# Binding a polyketide cyclase with a small helical protein

A site that mixes exposed hydrocarbon with charged side chains poses two problems at once. A binder has to cover the greasy surface closely enough to displace water, while leaving each nearby charge either solvated or paired. The target here, a polyketide cyclase from Actinomycetota, presents such a site: a helical stretch rich in leucine lies beside strands bearing aromatic rings, with arginines and glutamates among them.

The target sequence, which may be one domain of the protein: MIELQESREIACPAARVWAVVADYGQDPRWREGVETMVPSPEGIVGVGTTTAEVMRFAGRTYRNGGEVVRVEPGRSFGWRTTSGIDAEGGRLVEPLGADRCRFTFQVRVTPRATSERLLEPVLRWLLRRSIRADLRRLAALCGS

The starting binder, 63 residues long: SREEEAEAFLRRFRREHPELAREMYAPFVEGMKRLFGDGFSEEEYRRLFARFLSESIPLALLR

The predicted pose of the binder on its target:
């Protein structure tokens, strides 16, 4: 099992970051490789919001389903996959002042392939790098 | 074949994400050496890397 938590301070109000990260329809704007992401219902997540994600990477198409399982409005939500890769996680926004906040991305991935299990440290490194890159794009999108 | 598919994936991955491919290769080789020692040729490392990527990249993209 790979478990990661990555954070970034963003020079904008927490509400602005929440409006982006809690609206899955905006994911293609900051998450690399997401071709489409369709939440049902559309808009800001609630408990039971489902997602249909299509990712394209290196000529392959990946389809993942998910469900939002907890929400603290304006602050955090938790999700789990319902199809595709086996993962769960959360997105959290913490105010640090009127014009600053900290966004935290949490993920727990259960590798199933033998090679993935044997090379877990490499997968962790790759996942951490990917998440940090997405957080840089999110910060650029939201504020600076 | 599965090997041919993995090689095609690696070629496209390198073309579309050259910086990521370069950054991942060294950690991959170091991980393999830690687990199995220095028993592989450069061509063998490349083939194993192709297989590893083709099976594992979805994990790095999901969230």
């Amino acid at each position: 099992m790979i478990e990661l938590q990555e954070s970034r301070e963003i020079a904008c109000p927490a509400a602005r970051v929440w409006a982006v990260v809690a609206d899955y329809g905006q994911d293609p704007r900051w998450r690399e490789g997401v071709e489409t992401m369709v939440p049902s219902p559309e808009g800001i997540v609630g408990v039971g919001t489902t997602t249909a994600e299509v990712m394209r990477f290196a000529g392959r198409t990946y389809r993942n389903g998910g469900e939002v399982v907890r929400v603290e409005p304006g602050r955090s939500f938790g999700w789990r996959t319902t199809s595709g890769i086996d993962a769960e996680g959360g997105r959290l926004v913490e105010p640090l002042g009127a014009d600053r906040c900290r966004f935290t991305f949490q993920v727990r991935v259960t590798p199933r392939a033998t090679s993935e299990r044997l090379l877990e440290p490499v997968l962790r490194w790759l996942l951490r790098r990917s998440i940090r890159a997405d957080l840089r794009r999110l910060a650029a999108l939201c504020g600076s | 074949s599965r090997e041919e598919e993995a090689e095609a994936f690696l070629r496209r991955f390198r073309r579309e994400h050259p910086e990521l491919a370069r950054e991942m290769y060294a950690p991959f080789v170091e991980g393999m050496k830690r687990l199995f020692g220095d028993g592989f040729s450069e061509e063998e490392y490349r083939r194993l890397f192709a297989r590893f990527l083709s099976e594992s990249i979805p994990l790095a993209l999901l969230r």

Structures and outcomes alike are computed rather than measured, with each effect drawn from a comparison of predicted interfaces.

The binder has three helices and a short tail. Helix 1 lies against target residues F57 to R60, and helix 2 follows the target's helical stretch from L118 to R129. Helix 3 touches both regions, and the tail reaches toward the strands around target W79. Each variant is compared with the parent sequence, meaning the best design up to that point. Mutations always refer to the binder.

## Helix 3 and the contact face of helix 1

The P58->G variant is predicted to gain binding strength over the parent sequence. In helix 3, the proline rests against target Y62, whereas glycine only grazes Y62 and I85. Elsewhere, binder S54 gains a hydrogen bond to target R60 and binder S56 settles against target E116, while binder E16 and H17 lose their hydrogen bonds to the target. Proline restricts the backbone and lacks an amide hydrogen, so replacing it may let this segment seat itself more comfortably. G58 is carried forward.

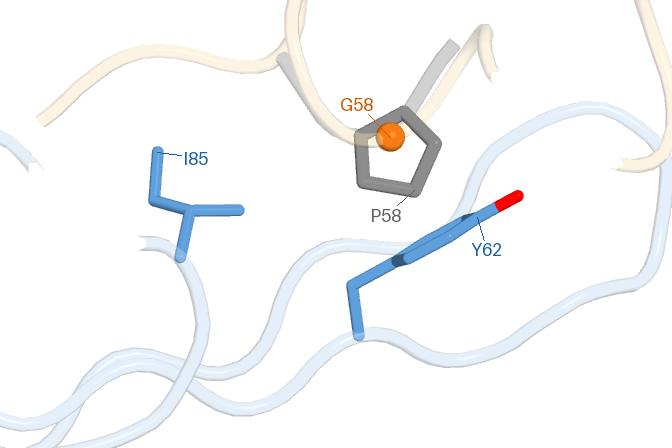
P58->G beside target Y62 and I85, with the old side chain in gray, the new one in orange and target residues in blue. In every panel, a dashed line is a polar contact in that particular model; only those that persist from model to model count as bonds in the text.

Predicted affinity after F52->T is reduced. The phenylalanine, also in helix 3, lies on a hydrophobic patch made of target L119, V122 and L123. With threonine, the model cannot place the binder reliably, so there are no new contacts to interpret. A short, partly polar side chain is probably a poor cover for this patch, and F52 stays.

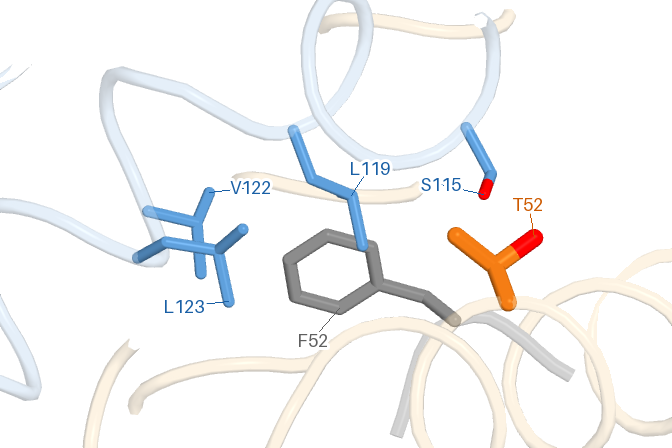
F52->T with target S115, L119, V122 and L123.

From what the model says, E16->K likely diminishes binding. The glutamate, at the end of helix 1, now only brushes target A58 and G59, and the lysine variant has no dependable bound arrangement. Such light contact does not explain the loss. One possibility is that glutamate supports the binder's own helix, where several arginines lie close by in sequence.

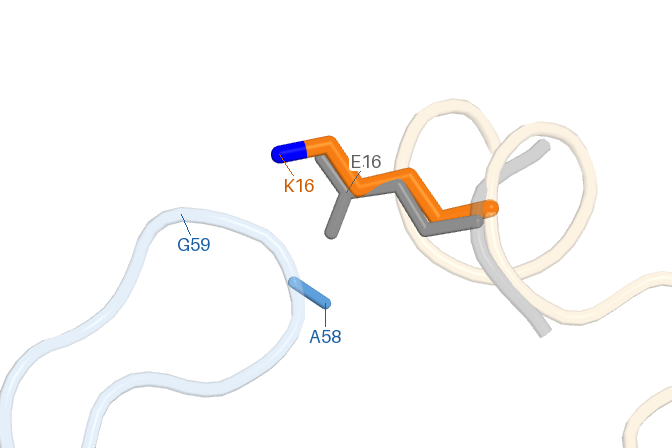
E16->K near target A58 and G59.

The computed outcome of S54->A is a complex of about the same stability. Alanine gives up the serine's side-chain hydrogen bond to target R60 but keeps the backbone hydrogen bond, and binder A60 gains a backbone hydrogen bond to target S130. The hydroxyl appears dispensable, perhaps because water is an equally good partner for the arginine. The parent sequence keeps serine.

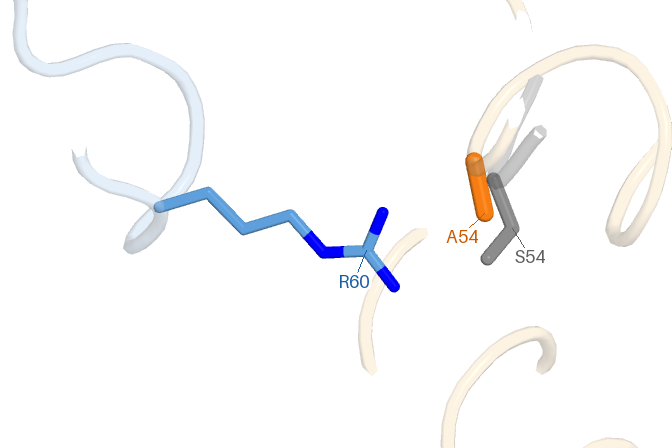
S54->A next to target R60.

Variant F9->L is modelled as a compromised binder. In helix 1, the phenylalanine leans on target A58 and R60, and with leucine the binder's position becomes uncertain. Leucine is still hydrophobic, which suggests that the ring's size or flatness matters. Aromatic faces often lie well against an arginine side chain.

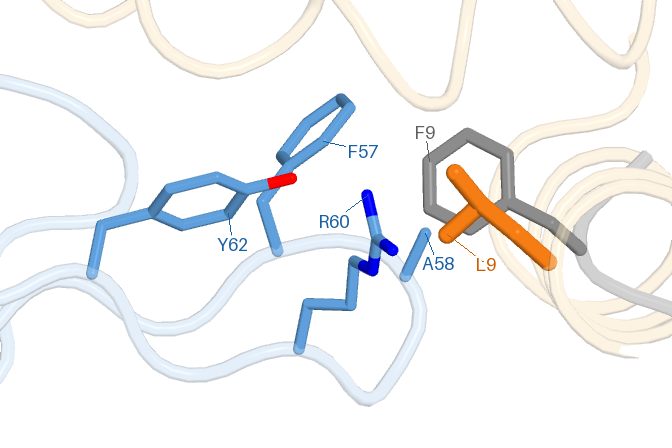
F9->L with target F57, A58, R60 and Y62.

## The tail and the end of helix 3

The modelled interaction of the R63->M variant gains strength over the parent sequence. In the parent, the terminal arginine only skims target R31, E53, W79, R91 and F105. Methionine nestles against target T51, G66 and W79 and makes a backbone hydrogen bond to R91, while binder L20 picks up target W125. A flexible, uncharged side chain plausibly suits this spot because it can pack without the cost of stripping water from a charge near other arginines. M63 joins G58 in the parent sequence.

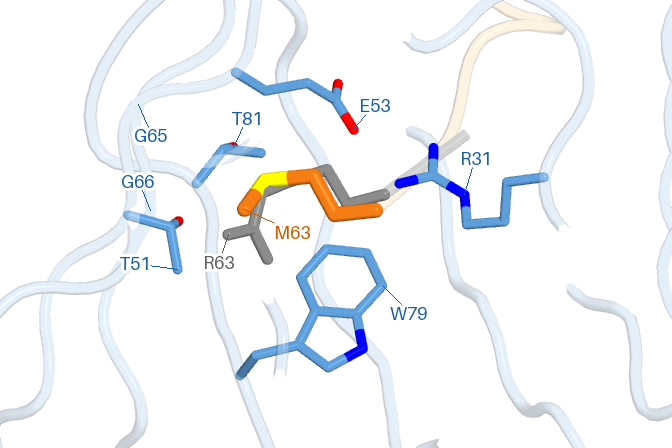
R63->M among target R31, T51, E53, G65, G66, W79 and T81.

Affinity for the target after L59->F is expected to fall. The leucine in helix 3 fits among target I85, V109, P111 and E116. Phenylalanine keeps I85, V109 and P111 but trades E116 for L123, and target W125 gains contact with binder P27 while losing binder L20. These exchanges give no clear cause, though the larger, rigid ring may fit the space less well.

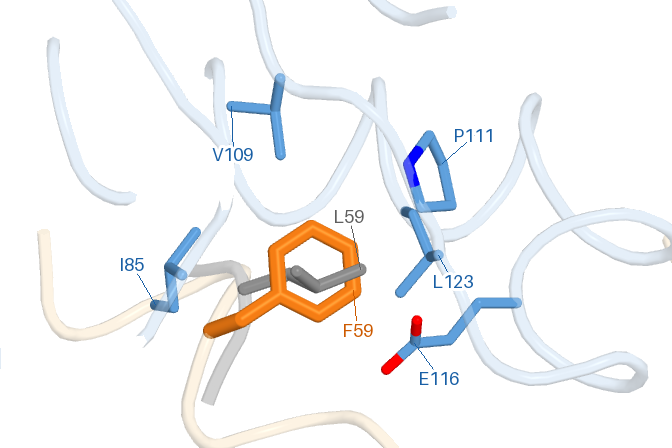
L59->F among target I85, V109, P111, E116 and L123.

## Helix 1 and the start of helix 2

According to the model, E16->W likely weakens binding. Where glutamate hardly reaches the target, tryptophan lies against target F57 and A58. Its neighbours change too: binder H17 leaves target F57, and binder R12 leaves target G59, hydrogen bonds to the backbone of A58 and sits near the like charge of R60 instead of R56. The ring may displace as much as it adds. Since lysine also fares worse, loss of the glutamate itself could be the common cause.

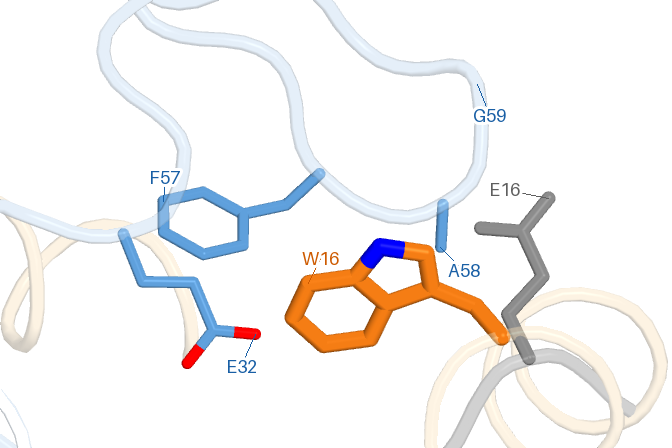
E16->W with target E32, F57, A58 and G59.

The predicted outcome of L20->E is a destabilized complex. The leucine, early in helix 2, sits against target W125, L126 and R129. Glutamate loses that packing and ends up near target E32, another negative charge. Gains elsewhere, including a hydrogen bond from binder H17 to target E32, apparently fail to make up for the lost hydrophobic cover and the likely repulsion.

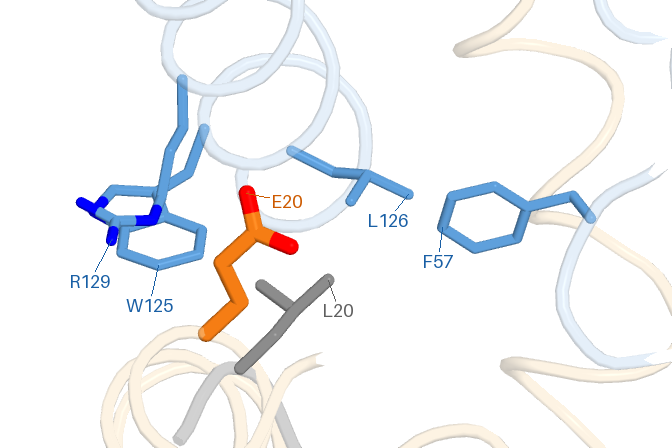
L20->E with target F57, W125, L126 and R129.

Variant L20->N behaves as a weaker binder in the prediction. Asparagine makes only glancing contact with target E32 and leaves the leucine's partners behind. Binder E16 and H17 gain hydrogen bonds, but binder E23, L35 and S54 each give up an interaction. Because asparagine is neutral, repulsion cannot explain both results at position 20. The likelier shared cause is the missing nonpolar side chain.

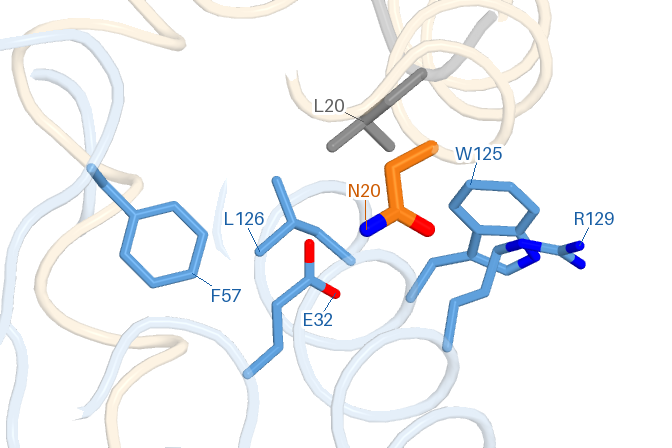
L20->N with target E32, F57, W125, L126 and R129.

The computed interaction of the E23->K variant loses a great deal of strength against the parent sequence. This helix 2 glutamate lies along target W125 and forms a salt bridge with target R129. Lysine finds no lasting contact, binder L20 comes away from target W125 and L126, and binder I57 also loses L126. Reversing the charge probably turns attraction into repulsion and loosens the neighbouring packing.

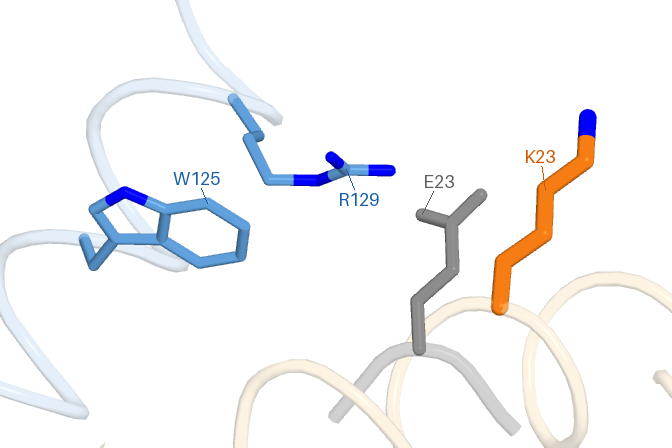
E23->K beside target W125 and R129.

Predicted affinity after A6->D is essentially unchanged. Neither alanine nor aspartate keeps in contact with the target from this early position in helix 1, so the new charge presumably remains in water. The mutation is not carried forward.

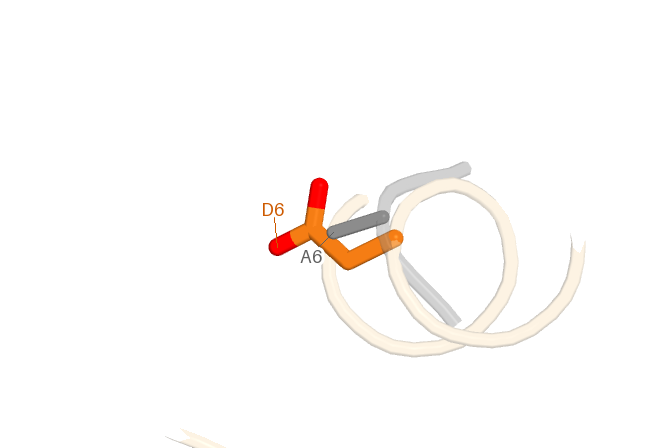
A6->D, with no target residue close enough to be drawn.

## Along helix 3

The model suggests that F52->M diminishes binding. Methionine keeps target L119 but contacts S115 and L118 in place of V122 and L123, and binder M32 and L35 both lose their hold on target L119. Together with the threonine result, this implies that the position needs more than a nonpolar group. A broad, rigid ring may both span the patch and support the binder side chains around it.

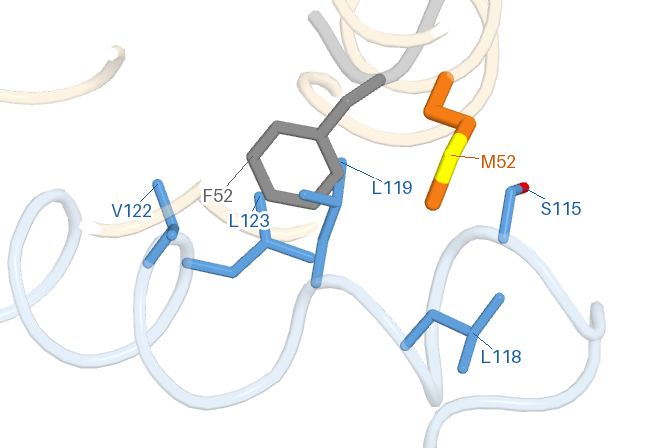
F52->M with target S115, L118, L119, V122 and L123.

E55->R leaves the modelled complex about as stable as before. The glutamate's hydrogen bond to target S115 disappears, and arginine merely brushes target E116. Compare this with the charge reversal at binder position 23: here the glutamate has a neutral partner and no salt bridge to lose, which may explain the tolerance. The parent sequence retains E55.

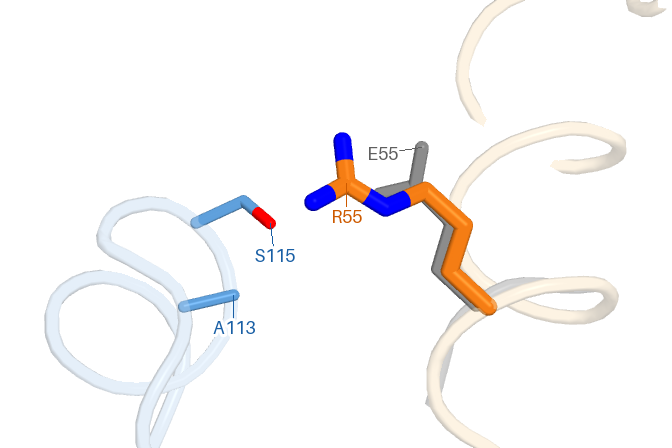
E55->R near target A113 and S115.

Variant I57->T is predicted to be a poorer binder. The binder's isoleucine spans target F57 and L126, linking the strand side of the site to the helical side. Threonine keeps only target F57, although binder L59 gains target L123. Both side chains branch at the beta carbon, so the loss probably reflects threonine's shorter reach and greater polarity.

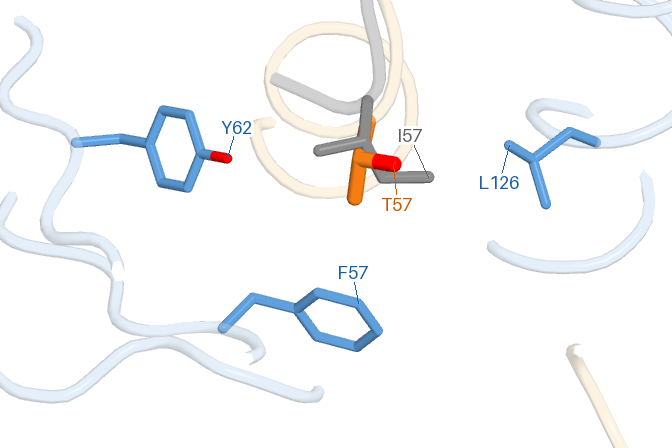
I57->T with target F57, Y62 and L126.

## The target's helical stretch and the surface around its R60

The interaction made by the E23->F variant is predicted to be far weaker than that of the parent sequence. Phenylalanine rests against both target W125 and R129, so the partners are the same, but the salt bridge is gone. Lysine and phenylalanine differ greatly and both bring a large loss, which points to the negative charge as the valuable feature.

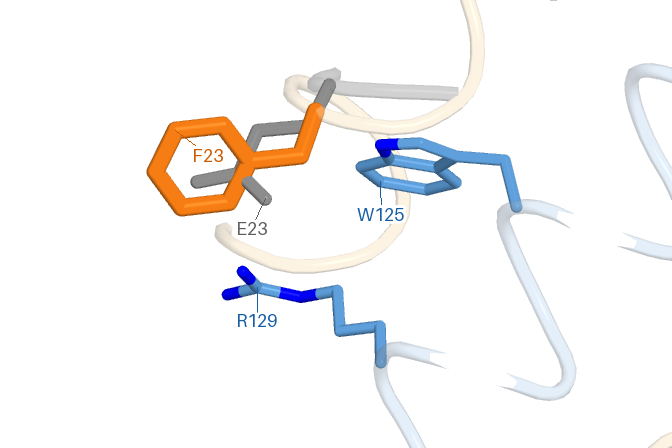
E23->F beside target W125 and R129.

Computed affinity after S54->F is about the same. The backbone hydrogen bond to target R60 persists, and ring packing against that arginine replaces the serine's side-chain hydrogen bond. Serine, alanine and phenylalanine all perform similarly, as would be expected if the position acts mainly through its backbone. S54 remains.

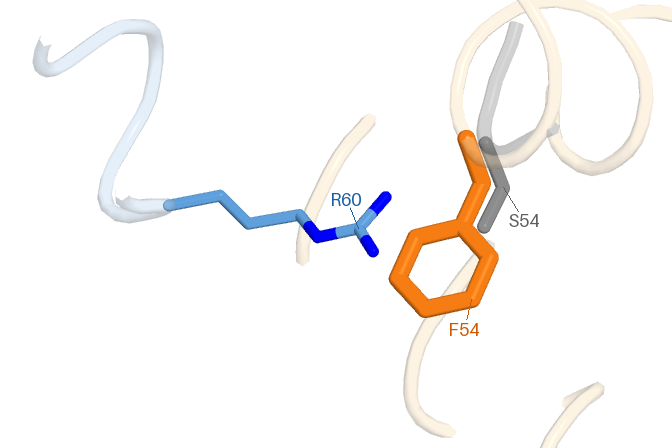
S54->F next to target R60.

From what the model says, F9->Q likely diminishes binding severely. The ring that covers target A58 and R60 is removed, and no trustworthy arrangement of the complex emerges. Leucine brings a plain loss here and polar glutamine a large one, consistent with a need for both hydrophobicity and aromatic shape.

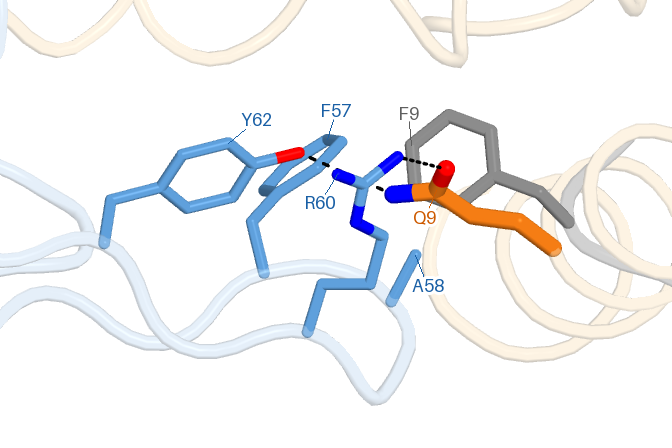
F9->Q with target F57, A58, R60 and Y62.

The predicted outcome of G31->Q is a much more stable complex. Glycine, in helix 2, scarcely reaches target L119. Glutamine extends across target L119, P121 and V122 and hydrogen bonds to the backbone of target L118. Binder M24 gains target V122 and binder P27 gains target W125, while binder L35 loses target L119. The new side chain seems to fill an empty space while giving its amide a partner, and replacing glycine may also steady the helix. Q31 is kept.

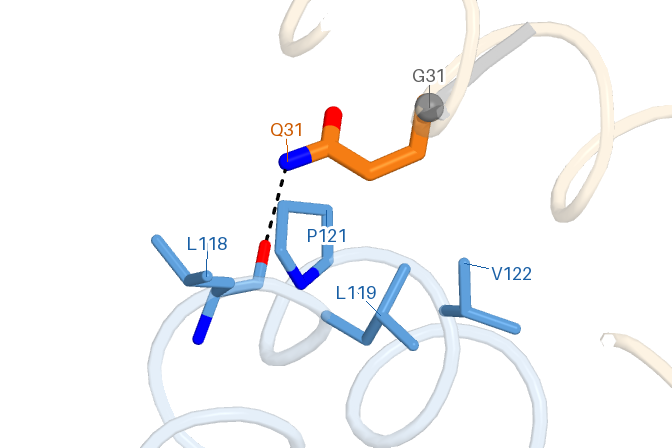
G31->Q with target L118, L119, P121 and V122.

## The whole interface

The best design combines P58->G, R63->M and G31->Q. It is predicted to bind far better than the starting design, and its interface is modelled with confidence.

Its sequence: SREEEAEAFLRRFRREHPELAREMYAPFVEQMKRLFGDGFSEEEYRRLFARFLSESIGLALLM

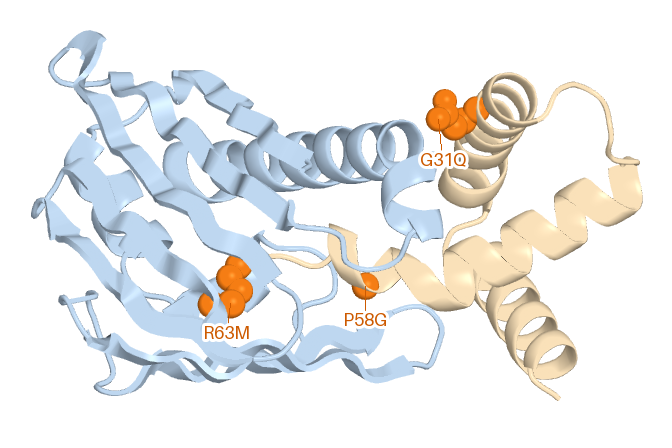
The final complex, with the target in pale blue, the binder in pale orange and the side chains that differ from the start as orange spheres.

The predictions favor well-fitted hydrophobic cover on both sides of this site. On the binder, that means phenylalanine at position 9 against target A58 and R60, and phenylalanine at 52 against target L119, V122 and L123. It also means aliphatic side chains: leucine at 20 for target W125 and L126, isoleucine at 57 between target F57 and L126, and leucine at 59 beside target I85 and V109. Near the C-terminus, glycine is favored over proline at 58, and methionine over arginine at 63, close to target W79.

The favored polar residues have specific partners. Binder position 23 needs a negative charge for target R129, and position 31 benefits from a glutamine that packs on the target helix while bonding to its backbone. Glutamate is also preferred at 16, for reasons the contacts leave unclear, whereas positions 6, 54 and 55 tolerate the mutations tried. The predictions argue against removing the charge at 23, replacing the rings at 9 and 52, putting polar side chains at 20 or 57, and adding aromatic bulk at 16 or 59.